User: How does this 63-residue minibinder sit on its target, the hydroxyphenylacetyl-CoA thioesterase PaaI from Gemmatimonadota?

Target: MTESGDDAGAHVARMIGKDAFSRWLGVELVSLAPGACTLRMMVRRDMINGFDVAHGGIVFSLADSAMAFACNGGPEVTVAVDNSISYPAAVRVGDELVARAVEERSTSRLAFYAVTVRRSADDAIVALFRGTVYRTAQRHDATDP

Starting design: MATDAELEAMIELGAELAKEITKDGISPSIRASIAAQLRRIIYVLHQNGMSLEEIREKLESLL

Predicted structure:
Amino acid sequence: MTESGDDAGAHVARMIGKDAFSRWLGVELVSLAPGACTLRMMVRRDMINGFDVAHGGIVFSLADSAMAFACNGGPEVTVAVDNSISYPAAVRVGDELVARAVEERSTSRLAFYAVTVRRSADDAIVALFRGTVYRTAQRHDATDP
Amino acid sequence: MATDAELEAMIELGAELAKEITKDGISPSIRASIAAQLRRIIYVLHQNGMSLEEIREKLESLL
Repeated sequence: MTESGDDAGAHVARMIGKDAFSRWLGVELVSLAPGACTLRMMVRRDMINGFDVAHGGIVFSLADSAMAFACNGGPEVTVAVDNSISYPAAVRVGDELVARAVEERSTSRLAFYAVTVRRSADDAIVALFRGTVYRTAQRHDATDP
Repeated sequence: MATDAELEAMIELGAELAKEITKDGISPSIRASIAAQLRRIIYVLHQNGMSLEEIREKLESLL
């Protein structure tokens, strides 16, 4: 992003740069706005369980990353404190997944997110995720190009 | 066993959730999520040695 989405985009860029796990997942940022984030990733063979289906933790992690990026555009370091997920459909190697996180409610200390994960090929919902995040007292490092 | 600091952080989270559950305009799905989180928080605090009365008193003191 070239627009300074400045502090918001810079915070997320630093999060991605320091997040070896999200890099291992291969997440790609599709869009970012206050309280909203869309990520995509490809399901690889090293993500498959012994039944030829992606581990549920892979899909959970994509959704969790989408929420983390959506909620950390502001000045406070914001962390998940509770998550739940359901898996309406199986995910297999070669599937492209798109996770869309949207803030549904925000208070001074909390925000509540819904993340829907869809498979690109058929638009099937493969996960429905809810998260609660907490704005800590810690602030993101300032970024100055 | 959780540390005293971890238990205090959990109590603070519980109080923030409790403030929210009764507010007008909260959706049923968010209310249900908060209720589930509060039950889980209360369970963990109890498992770490707090009586249910102590838990109630601490949460109420922060409301």

Reply: Two helices lie against the target's strands and neighbouring loops. On the binder's first helix, L13 touches target V81, E16 touches R109 and L110, and L17 rests on L110 and F112. Binder E20 forms a salt bridge with target R105 and touches T107, while the binder's loop residue I26 also meets R105.

On the second helix, I30 lies against target R105 and F112, and I34 against F112. Binder Q37 touches target D82 and hydrogen-bonds to T132, and binder R40 pairs with D82.

All structures and binding effects here are computed and would need experiments to confirm them.

User: If we swap in S33->H on the second helix, does the binder hold on any differently?

Reply: Yes, its predicted hold is far weaker. Serine only grazes target T132, whereas histidine hydrogen-bonds to it and leans on R130. Elsewhere, contact with target L110 shifts from binder E16 to L13. The added contacts don't explain the loss, though the ring may be too bulky here.

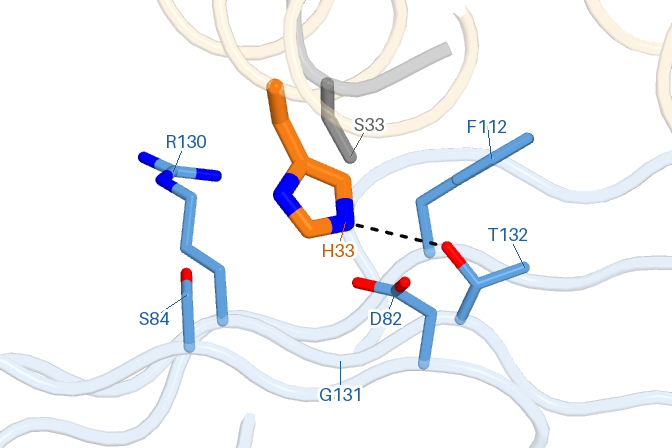
S33->H near target F112, R130 and T132, with the old side chain gray, the new one orange and target residues blue. Here and below, any dashes link polar atoms that lie close in one sampled model; the description keeps to bonds found in a majority of the models.

User: Should I26->V, in the loop, be considered a gain-of-binding variant?

Reply: No, predicted binding is neutral. Valine touches target R105 just as isoleucine does, so the extra carbon seems dispensable. The starting design remains the running best.

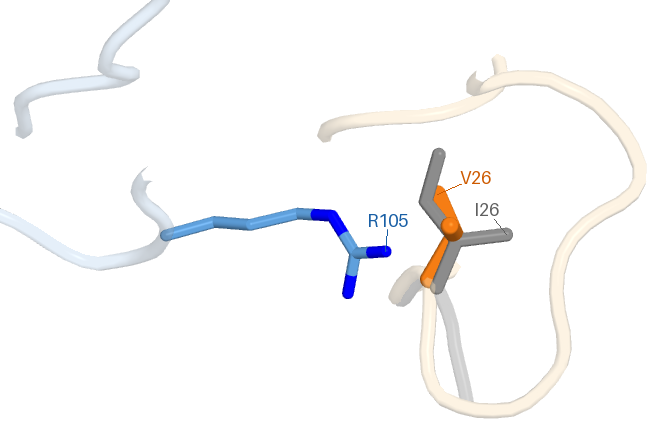
I26->V beside target R105.

User: Is G25->W, next door, expected to keep, gain or lose binding?

Reply: It is likely to lose binding. Tryptophan, like glycine, hardly reaches target R105, and binder K23 now sits near that arginine. Repulsion between these positive charges may contribute, as may losing glycine's backbone freedom in a loop.

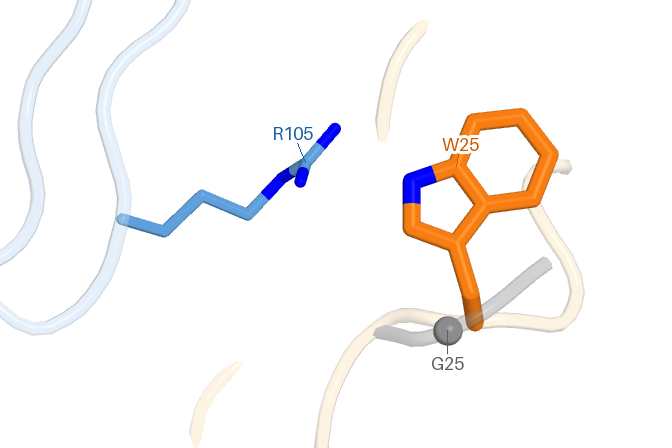
G25->W beside target R105.

User: Does swapping in S33->D change the hold?

Reply: Yes, it is predicted to hold on better. Where serine just brushes target T132, aspartate lies against R130 and forms a salt bridge with it. Binder I30 also gains contact with target E104, and binder Q37 settles against T132. A compact acid plausibly complements the arginine without crowding it. This variant becomes the running best.

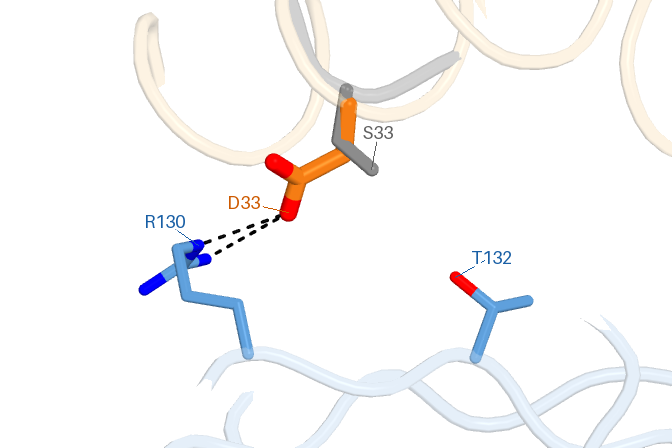
S33->D with target R130 and T132.

User: Does D33->W count as a gain of binding?

Reply: No, it brings a large predicted loss. Tryptophan touches target F112 and R130, but the salt bridge disappears, as does binder I30's contact with target E104. Taken with histidine, this suggests that rings fit poorly here even when they add contacts. D33 stays.

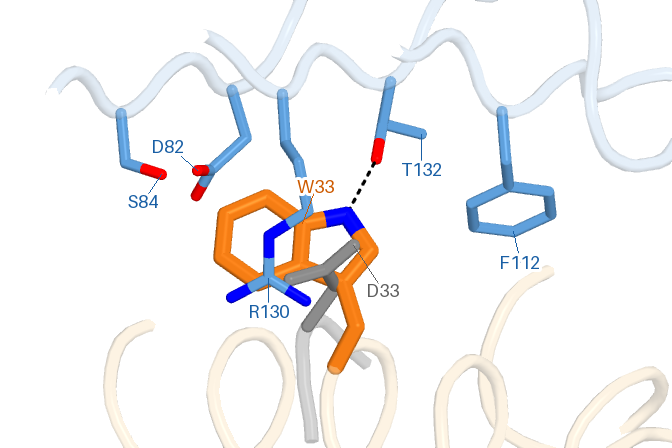
D33->W near target F112, R130 and T132.

User: Would A9->F, on the first helix, keep, gain or lose binding?

Reply: It is likely to gain binding. Alanine makes no lasting contact, while phenylalanine reaches target V81 and Y134. The ring probably extends the hydrophobic patch that binder L13 already forms with V81. The running best now carries both F9 and D33.

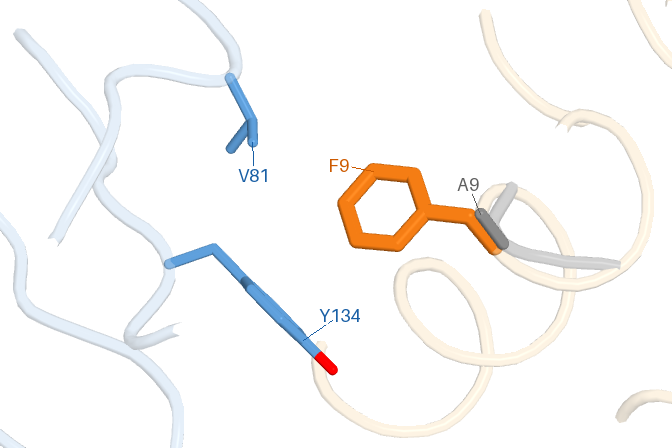
A9->F with target V81 and Y134.

User: With H46->N on the second helix, does the binder hold on any differently?

Reply: Not really; the predicted hold is about the same. Neither histidine nor asparagine engages the target consistently, which probably explains it. The edit is not carried forward.

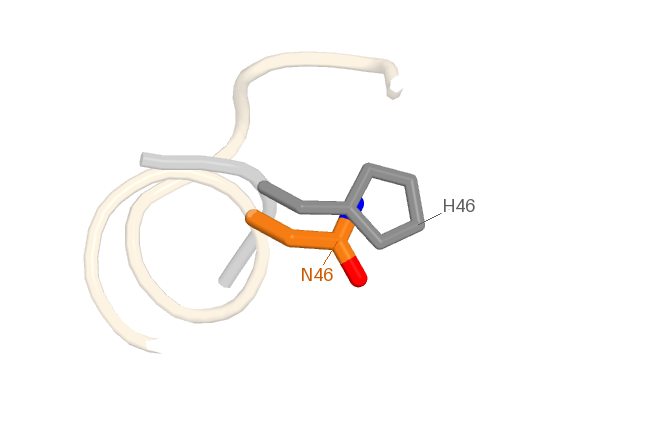
H46->N, with no target residue close enough to draw.

User: Is I26->V a gain-of-binding variant now that F9 and D33 are present?

Reply: No, it is again neutral in the predictions. Either branched side chain rests on target R105, and the running best keeps I26.

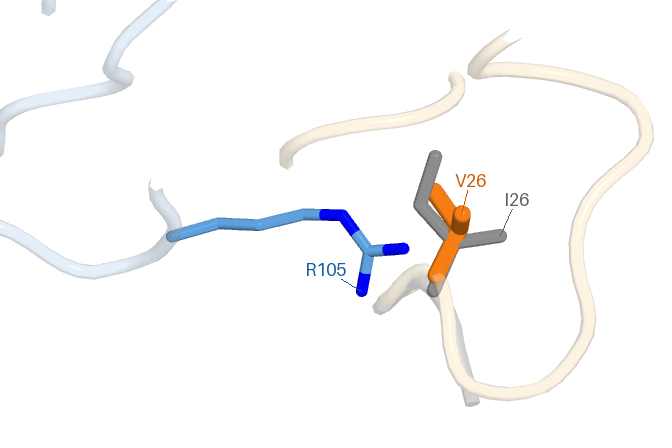
I26->V next to target R105.

User: Should I expect I11->L to keep, gain or lose binding?

Reply: It is likely to keep it. This first-helix position has no stable target contact with either residue, so exchanging similar hydrophobic side chains apparently matters little. I11 stays.

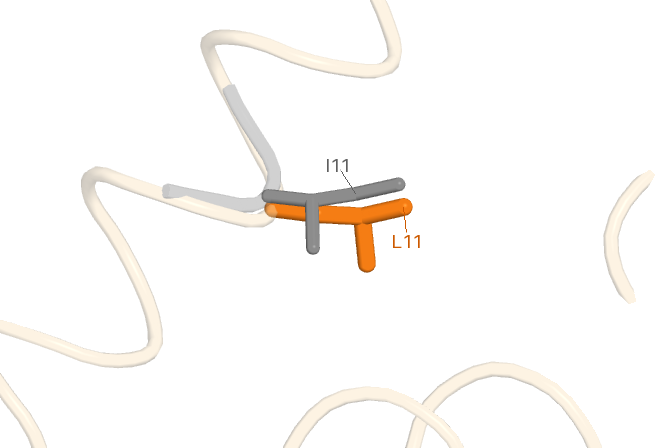
I11->L, with no target residue within drawing range.

User: If we swap in E20->D, is the hold any different?

Reply: Yes, the modelled hold is much weaker. Aspartate retains both the salt bridge with target R105 and the contact with T107, so the contacts don't account for it. Perhaps the shorter acid reaches its partner with poorer geometry, and aspartate is also generally less favorable in helices.

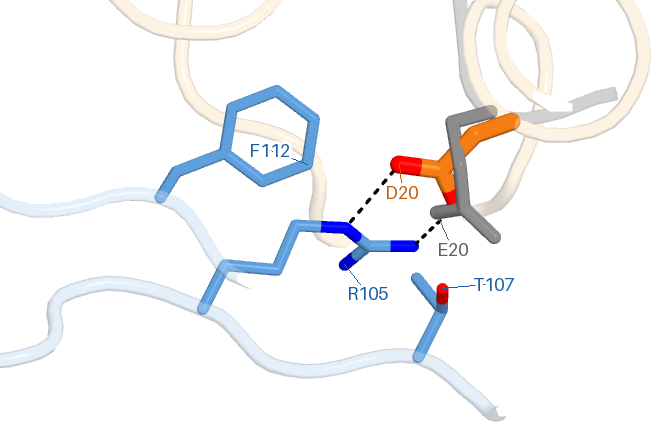
E20->D with target R105, T107 and F112.

User: Should E16->K be considered a gain of binding?

Reply: No, the predicted loss is large. Glutamate lies against target R109 and L110, but the lysine variant has no reliable pose from which to read contacts. A positive charge beside R109 could be repelled, though that remains an inference.

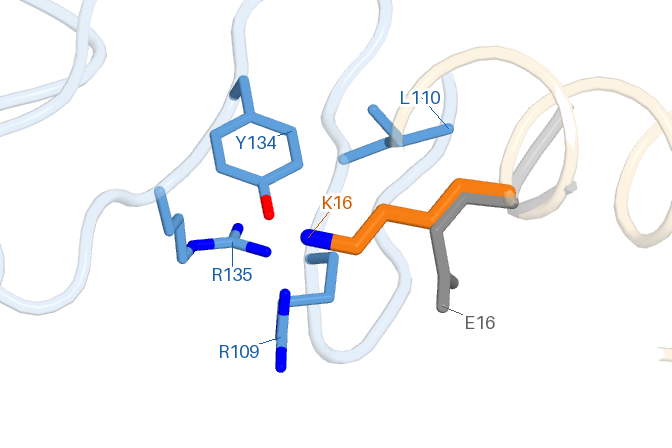
E16->K laid onto the earlier design's pose, near target R109 and L110.

User: Is I30->L expected to keep, gain or lose binding?

Reply: It is likely to lose binding. Leucine keeps isoleucine's contacts with target R105 and F112 but drops E104. Binder S29 gains a hydrogen bond to target R130, while binder D33 loses its salt bridge there and Q37 packs less against target T132. Isoleucine's shape may help seat the second helix.

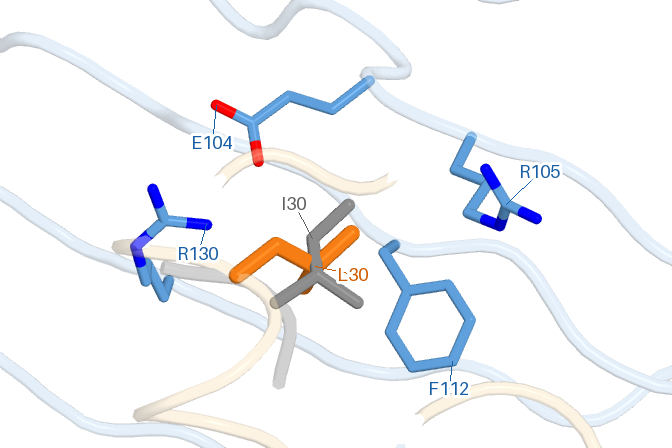
I30->L among target E104, R105, F112 and R130.

User: And does swapping in I30->R alter the hold?

Reply: Yes, it is predicted to weaken greatly. Arginine still touches target F112, forms a salt bridge with E104 and hydrogen-bonds to the Y113 backbone. However, it leaves target R105 and brings positive charge near R130, and binder Q37 again loses packing against target T132. The new polar bonds apparently cannot make up for that repulsion and the loss of isoleucine's fit.

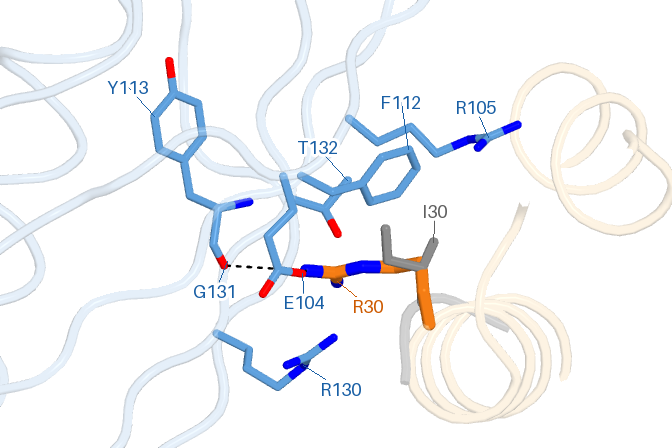
I30->R among target E104, R105, F112, Y113 and R130.

User: Is Q37->Y a gain-of-binding variant?

Reply: No, computed binding falls sharply. Glutamine touches target D82 and T132 and hydrogen-bonds to the latter. Tyrosine keeps D82 but leaves T132, instead lying against V81 and hydrogen-bonding to its backbone. Binder F9 and L13 both lose target V81, suggesting that the ring displaces them.

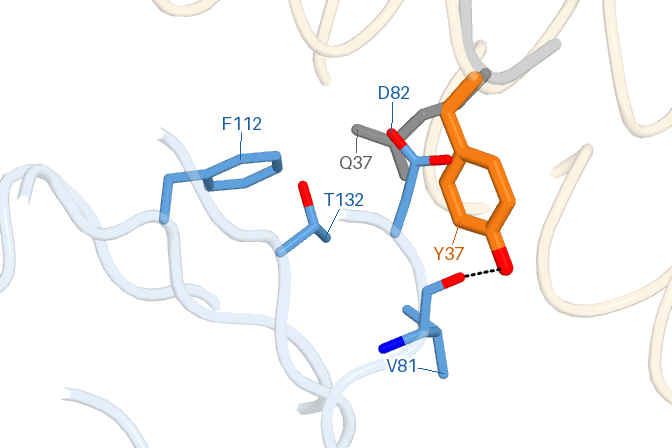
Q37->Y with target V81, D82 and T132.

User: Would L17->I keep, gain or lose binding?

Reply: It is likely to lose a great deal. Leucine rests on target L110 and F112, whereas the isoleucine variant cannot be placed with confidence, leaving the cause uncertain. Branching nearer the backbone might spoil the fit or strain the first helix.

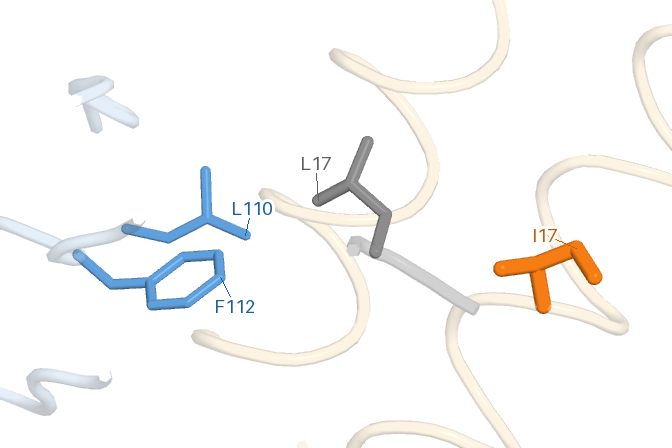
L17->I laid onto the earlier design's pose, beside target L110 and F112.

User: If we swap in E20->R, does the binder hold on differently?

Reply: Yes, far more weakly in the prediction. Contact with target T107 remains, but the salt bridge with R105 gives way to like charges side by side, and binder I26 loses R105 too. Together with the aspartate result, this suggests the position needs both negative charge and glutamate's length.

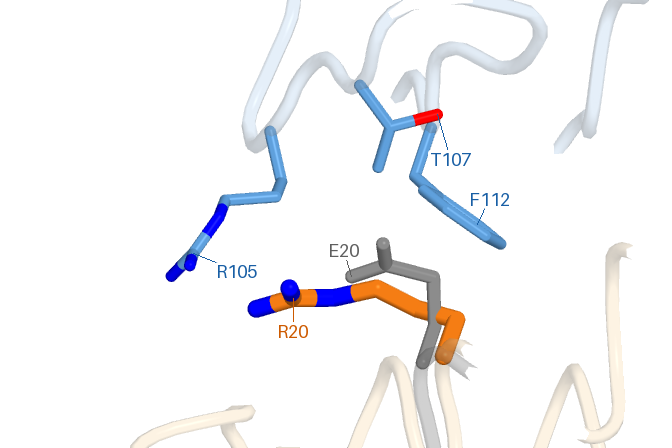
E20->R with target R105, T107 and F112.

User: Which design comes out best overall?

Reply: The one carrying S33->D and A9->F, which is predicted to bind better than the start. Its modelled interface is confident and also includes a salt bridge from the unedited binder E12 to target R109.

Final design: MATDAELEFMIELGAELAKEITKDGISPSIRADIAAQLRRIIYVLHQNGMSLEEIREKLESLL

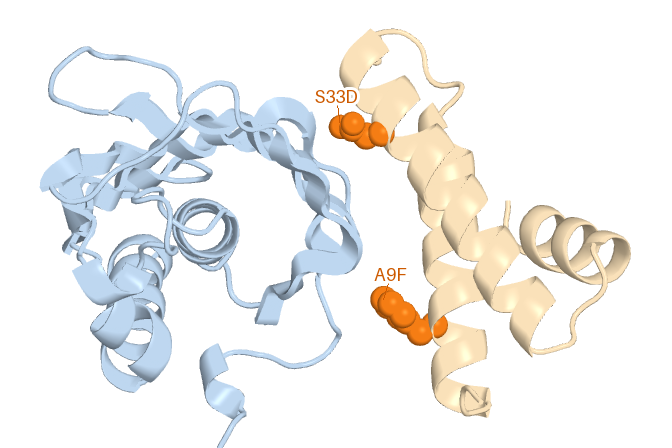
The final complex, with the target pale blue, the binder pale orange and the side chains that differ from the start as orange spheres.

User: What does this target want from a binder?

Reply: The predictions favor hydrophobic side chains of the right shape over target V81, L110, F112 and Y134. On the binder, that means phenylalanine at 9, leucine at 17 and isoleucine at 30, supported by the untested L13 and I34.

Around that patch, they favor acids facing the target's arginines: binder E20 at R105, D33 at R130, and E12 and E16 near R109. Binder Q37 supplies a hydrogen bond to target T132, and the untested R40 pairs with target D82. Binder positions 11, 26 and 46 tolerate the modest edits tried.

The predictions disfavor positive charge at binder positions 16, 20 and 30, and bulky rings at 25, 33 and 37. Even conservative edits at 17, 20 and 30 cost predicted binding, so side-chain length and branching deserve as much attention as charge.